Interviewer: The target is the flagellar protein FliT from Cohnella: MNREQLLTEMLVLSKRVFELDFDRDEDLAELERIQQRQSDIRAIYDRLSSEDGQEPTQKLRDLAHEITGLETENVIRMQEFKSKLEQTRRDIQSAKRVKNVYENSYIQGFGYFIDSHK

The starting minibinder is: MKKESLLRLLKAFIENGVLSEEEAAEILAAFSGIADPEEAQELIKKQITIEKAIKKAGSEEAADEAEQ

All structures and binding outcomes here are computed, not measured.

The first trial changes binder Ala12 to Val and Phe13 to Leu. Ala12 touches target Leu31, and Phe13 sits among target Phe22, Met78, Phe81 and Lys82. Does this do anything to binding?

Designer: Yes, it weakens predicted binding. Val12 adds target Glu32, but Leu13 loses target Phe22 and Phe81, and the binder shifts. Lost aromatic packing is a plausible cause.

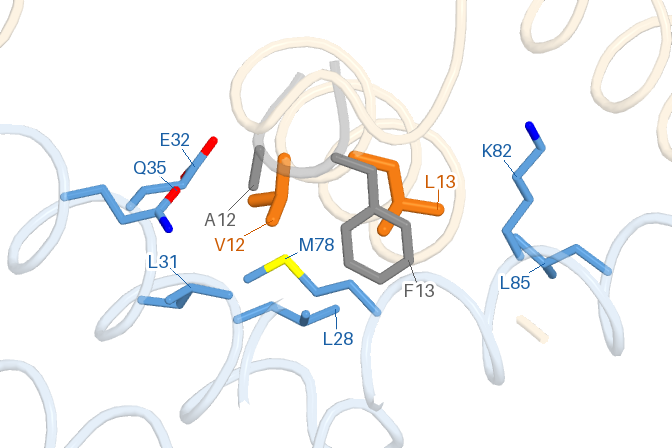
Phe13 to Leu and Ala12 to Val (old side chains gray, new orange) near target Leu31, Met78 and Lys82 (blue). Dashes in these pictures mark polar contacts in a single prediction; the text counts only contacts that most of the models share.

Interviewer: Binder Glu15 to Tyr and Val18 to Glu: Glu15 grazes target Gln35, while loop residue Val18 meets target Met78, Gln79 and Lys82. Up, down or flat?

Designer: Sharply down in the prediction, with no reliable placement of the binder. A charge may be unwelcome where valine packs.

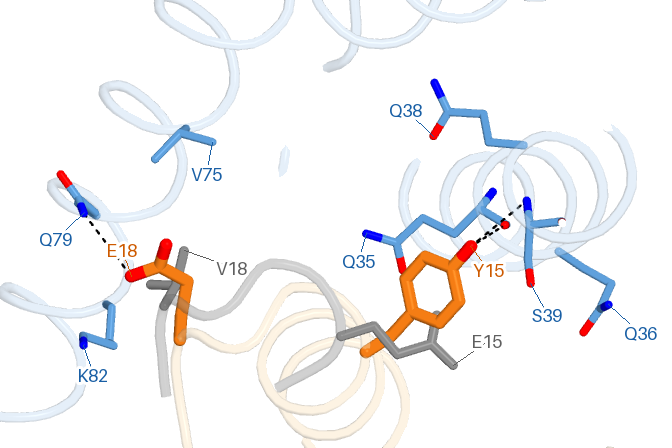
Val18 to Glu and Glu15 to Tyr, with target Gln35, Gln79 and Lys82.

Interviewer: That same Val18 to Leu comes with binder Ala66 to Val, where alanine touches target Arg47. The consequence?

Designer: Decline, predicted to be large. Leu18 keeps a backbone hydrogen bond to target Lys82 but stops packing against it, and binder Glu23 loses its salt bridge there. Val66 makes no lasting contact. The loop may need valine's shape.

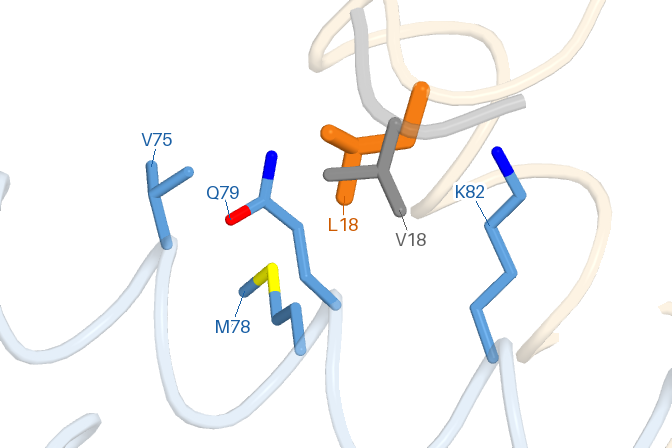
Val18 to Leu beside target Met78, Gln79 and Lys82.

Interviewer: Characterise binder Ala12 to Arg and Ala30 to Val. The alanines touch target Leu31 and Arg89, respectively.

Designer: Neutral: predicted binding is about the same, so the parent sequence stays. Arg12 hydrogen-bonds to target Gln35, and Val30 adds target Ile92 and Gln93. Losses elsewhere, including binder Lys11's salt bridge to target Glu32, may cancel these gains.

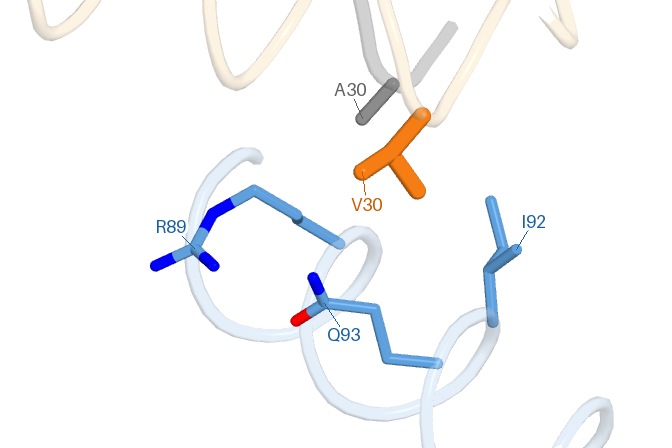
Ala30 to Val near target Arg89, Ile92 and Gln93.

Interviewer: Binder Arg8 forms a salt bridge with target Glu32, and binder Ala63 brushes target Arg47. Do Arg8 to Tyr and Ala63 to Ile do anything?

Designer: Not really, they're predicted to be neutral. Tyr8 lies against target Leu28, Ala29 and Glu32, and Ile63 against target Ile44 and Arg47. Packing may make up for the missing bridge.

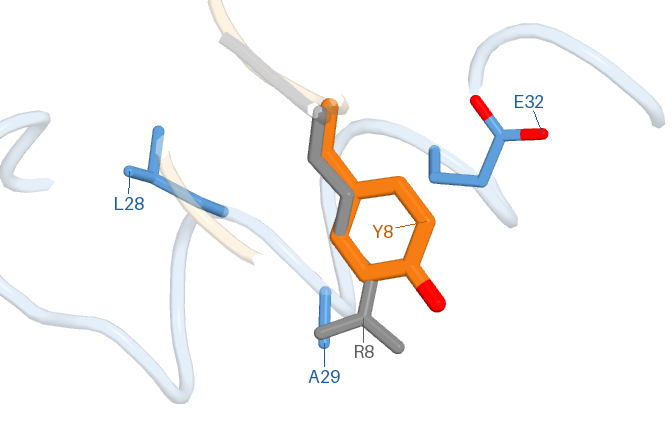
Arg8 to Tyr with target Leu28, Ala29 and Glu32.

Interviewer: Take binder Phe31 to Leu and Ile54 to Arg. Phe31, in the second helix, contacts target Leu85, Thr88 and Arg89; Ile54, in the third, skims target Gln36. Up, down or flat?

Designer: Up, by prediction, and this becomes the parent sequence. Leu31 trades target Leu85 for Ile92, while Arg54 packs against target Gln36 and pairs with Asp40. Either the hydrophobic fit or the complementary charge could help.

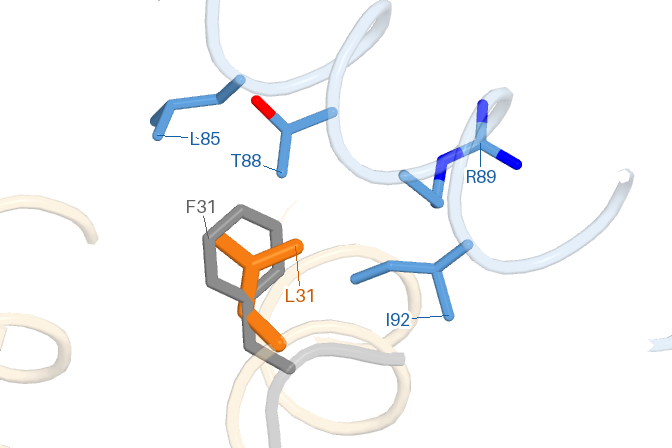
Phe31 to Leu among target Leu85, Thr88, Arg89 and Ile92.

Interviewer: A verdict on binder Arg8 to Lys and Ala12 to Met? Arg8 contacts target Ala29 and Glu32, and Ala12 target Leu31.

Designer: Decline, as modelled. Lys8 keeps the salt bridge but loses its packing. Met12 adds target Glu32 and Gln35, while binder Met1 and Ser5 lose contacts, suggesting a less well seated first helix.

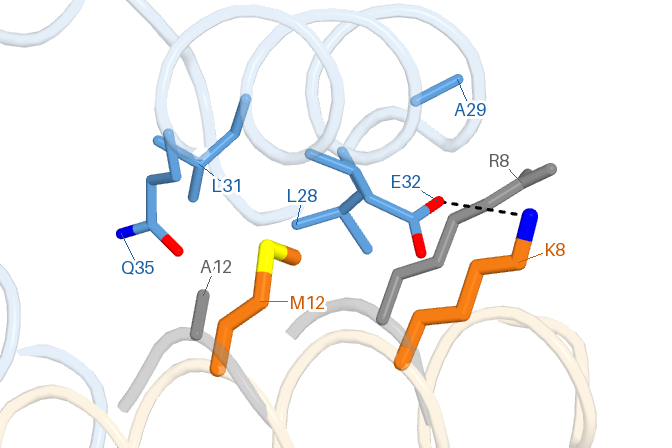
Ala12 to Met and Arg8 to Lys near target Leu31, Glu32 and Gln35.

Interviewer: How would you characterise binder Val18 to Tyr and Ala62 to Tyr? Val18 rests against target Met78, Gln79 and Lys82, and Ala62 against target Ala43 and Ile44.

Designer: Very unfavourable: predicted binding suffers badly, and no dependable bound arrangement emerges. Either site may be too tight for a ring.

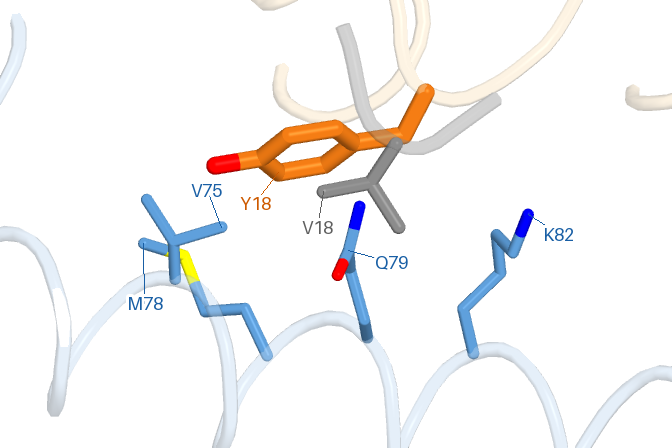
Val18 to Tyr beside target Met78, Gln79 and Lys82.

Interviewer: Binder Asn16 touches target Met78, and binder Gln68 hardly reaches target Met1. Do Asn16 to Trp and Gln68 to Ile affect binding?

Designer: Yes, they're predicted to weaken it. Trp16 spreads over target Val17, Gln35, Glu71, Asn74, Val75 and Met78, while Ile68 finds no stable partner. The binder's N-terminal end loses packing against target Asp25 and Leu28, perhaps the price of accommodating tryptophan.

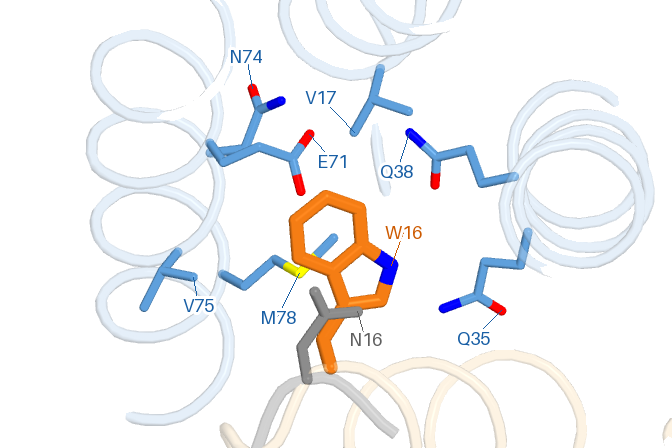
Asn16 to Trp with target Val17, Val75 and Met78.

Interviewer: Binder Leu9 to Trp and Ala62 to Val: Leu9 contacts target Leu28 and Phe81, and Ala62 target Ala43 and Ile44. Up, down or flat?

Designer: Far down, and the prediction cannot place the binder with confidence. Crowding at either position is plausible, but there are no contacts to check.

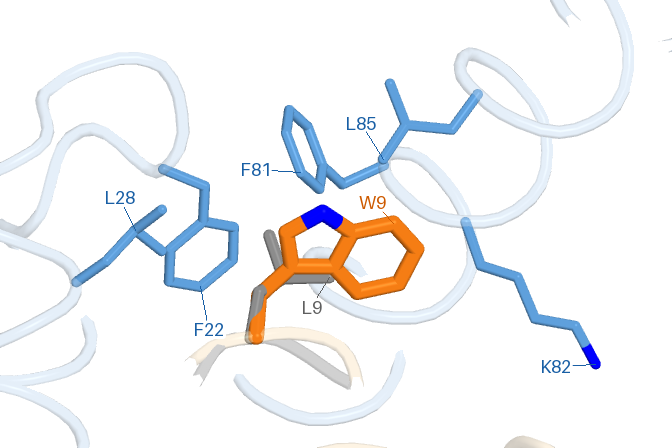
Leu9 to Trp among target Phe22, Leu28 and Phe81.

Interviewer: Binder Ser5 hydrogen-bonds to target Asp25, and binder Arg8 pairs with target Glu32. The consequence of Ser5 to Ala and Arg8 to Ala?

Designer: None to speak of, as predicted. The alanines still touch those partners, and binder Lys2 gains a backbone hydrogen bond to target Asp25. The original polar bonds seem dispensable.

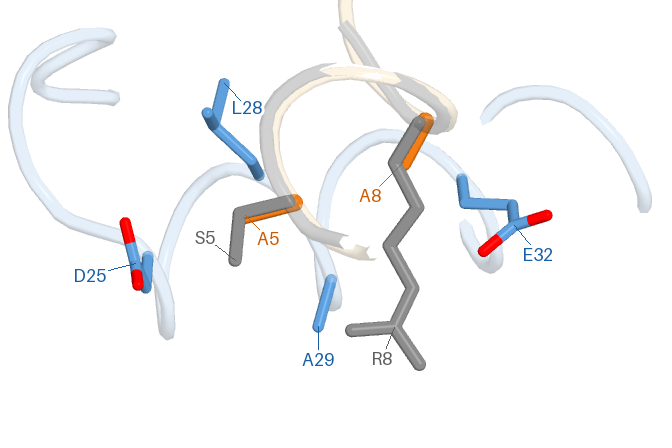
Arg8 to Ala and Ser5 to Ala near target Asp25 and Glu32.

Interviewer: Characterise binder Ala30 to Tyr and Arg54 to Asn. Ala30 touches target Arg89, and Arg54 bridges to target Asp40.

Designer: Neutral: modelled binding hardly moves. Tyr30 adds target Ile92 and Gln93, while Asn54 loses the bridge. Either these effects cancel or that bridge matters little.

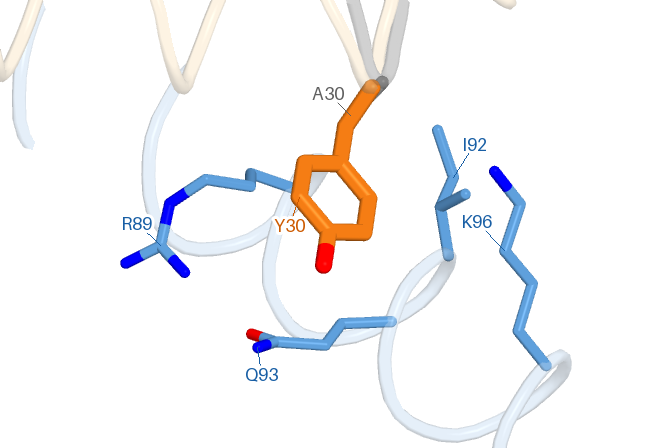
Ala30 to Tyr with target Arg89, Ile92 and Gln93.

Interviewer: Do binder Ala63 to Glu and Ala66 to Ser do anything? In this parent sequence, the alanines touch target Arg47 and Leu48, respectively.

Designer: Yes, they weaken computed binding. Neither new residue holds a contact, the binder shifts, and its Ala62 leaves target Ile44. This patch appears to prefer nonpolar partners, despite the arginine.

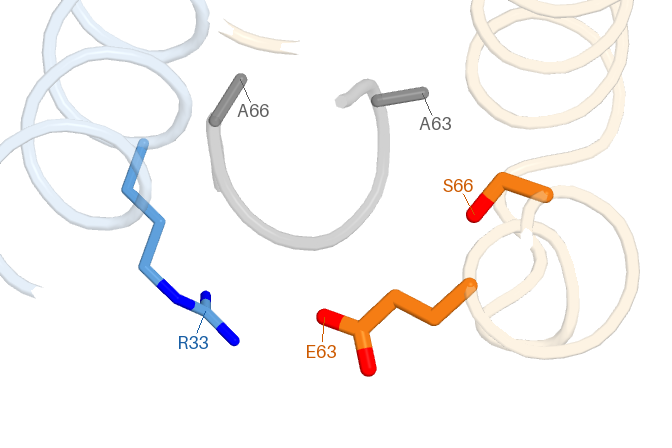
Ala66 to Ser and Ala63 to Glu, with the old binder overlaid on the new pose and target Arg33 drawn.

Interviewer: Binder Ala30 to Trp and Leu31 to Trp: both old residues touch target Arg89, and Leu31 also target Thr88 and Ile92. Up, down or flat?

Designer: Down, in the prediction. Trp30 gains nothing, Trp31 exchanges target Arg89 and Ile92 for Leu85, and binder Ile27 loses that leucine. Adjacent tryptophans may be too bulky here.

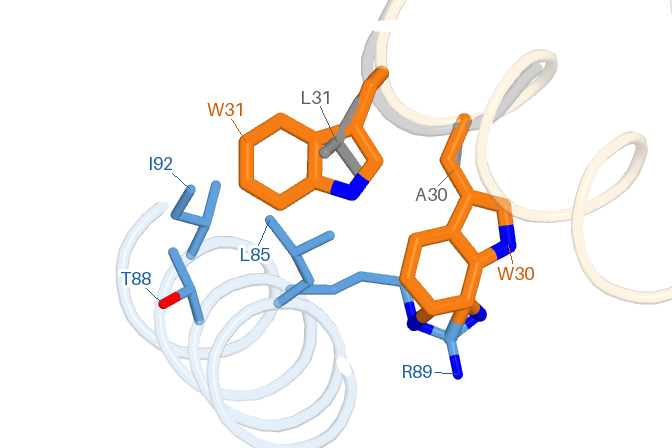
Leu31 to Trp and Ala30 to Trp beside target Leu85, Arg89 and Ile92.

Interviewer: Binder Met1 lies against target Leu28 and Phe81, and binder Ala30 against target Arg89. A verdict on Met1 to Trp and Ala30 to Asn?

Designer: Decline, predicted to be steep. Trp1 leaves target Leu28 for Leu85, and binder Lys2 and Ser5 stop packing against target Asp25. Asn30 adds target Gln93. The ring may displace the N-terminus, though asparagine, a poor helix former, could contribute.

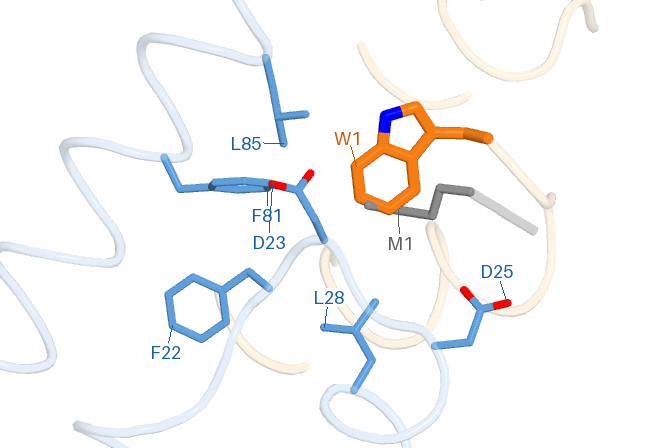
Met1 to Trp near target Leu28, Phe81 and Leu85.

Interviewer: Characterise binder Arg8 to Lys and Ala63 to Ile. Arg8 touches target Ala29 and bridges to Glu32; Ala63 touches target Arg47.

Designer: Favourable: predicted binding improves, making this the parent sequence. Lys8 touches target Glu32 without a bridge, Ile63 settles onto target Ala43 and Ile44, and binder Ser59 gains hydrogen bonds to target Ser39 and Asp40. The third helix may sit better. Each replacement appears earlier in a pairing without gain, so neither earns sole credit.

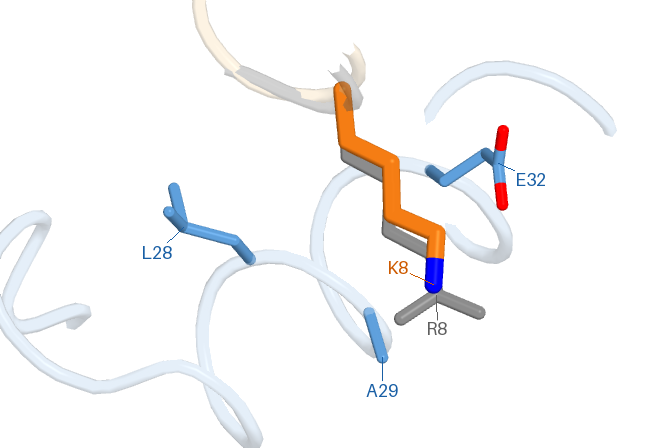
Arg8 to Lys with target Leu28, Ala29 and Glu32.

Interviewer: Do binder Ser5 to Ala and Ser32 to Gly change anything? Ser5 hydrogen-bonds to target Asp25, while Ser32 has no regular target partner.

Designer: Not really, the prediction is neutral. Ala5 still touches target Asp25, and binder Lys2 again gains a backbone hydrogen bond there, possibly compensating.

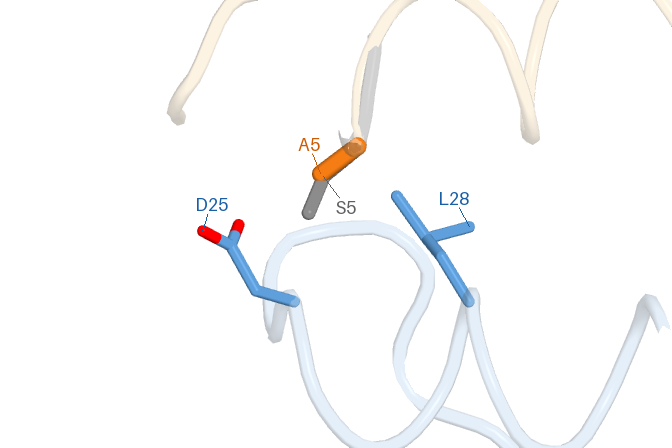
Ser5 to Ala beside target Asp25 and Leu28.

Interviewer: Binder Phe13 to Ile and Lys55 to Asp: Phe13 nestles among target Phe22, Met78, Phe81 and Lys82, and Lys55 touches target Gln35. Up, down or flat?

Designer: Far down, as modelled. Ile13 retains only target Met78, and Asp55 moves to target Gln36. Lost aromatic packing is again a likely cause, though adding an acid near target Glu32 and Asp40 may also hurt.

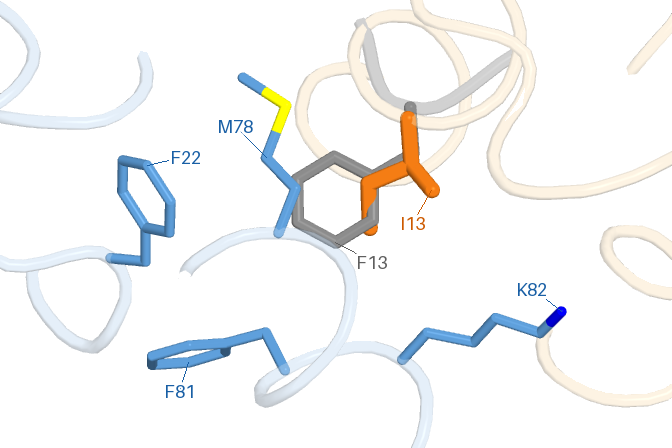
Phe13 to Ile among target Phe22, Met78, Phe81 and Lys82.

Interviewer: Which design is best overall?

Designer: The one carrying Arg8 to Lys, Phe31 to Leu, Ile54 to Arg and Ala63 to Ile. It is predicted to bind far better than the start, with a confidently modelled interface in which binder Arg54 now pairs with target Glu32.

Its sequence is: MKKESLLKLLKAFIENGVLSEEEAAEILAALSGIADPEEAQELIKKQITIEKARKKAGSEEAIDEAEQ

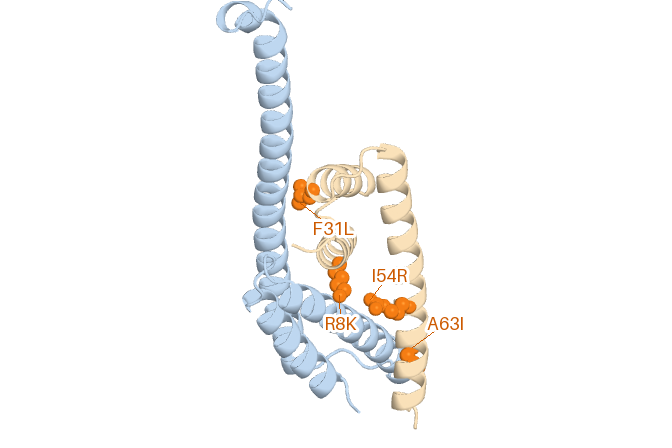
The final complex, with target pale blue, binder pale orange and side chains that differ from the start as orange spheres.

Interviewer: What does this target want from a binder?

Designer: Since replacements come in pairs, single-position lessons are inferences. The predictions favor a hydrophobic core of binder Met1, Leu9, aromatic Phe13 and compact Val18 against target Phe22, Leu28, Met78, Phe81 and Lys82. They also favor binder Leu31 by target Ile92, together with Arg54 near the target's acids, and binder Ile63 by target Ile44, together with Lys8.

Binder positions 5, 8 and 30 tolerate some variety, while 62 and 66 seem best left small. The predictions disfavor replacing binder Val18, removing the ring at 13, making 63 and 66 polar, or putting tryptophan at 1, 9, 16 or 31. They favor preserving the core's fit over simply adding contacts.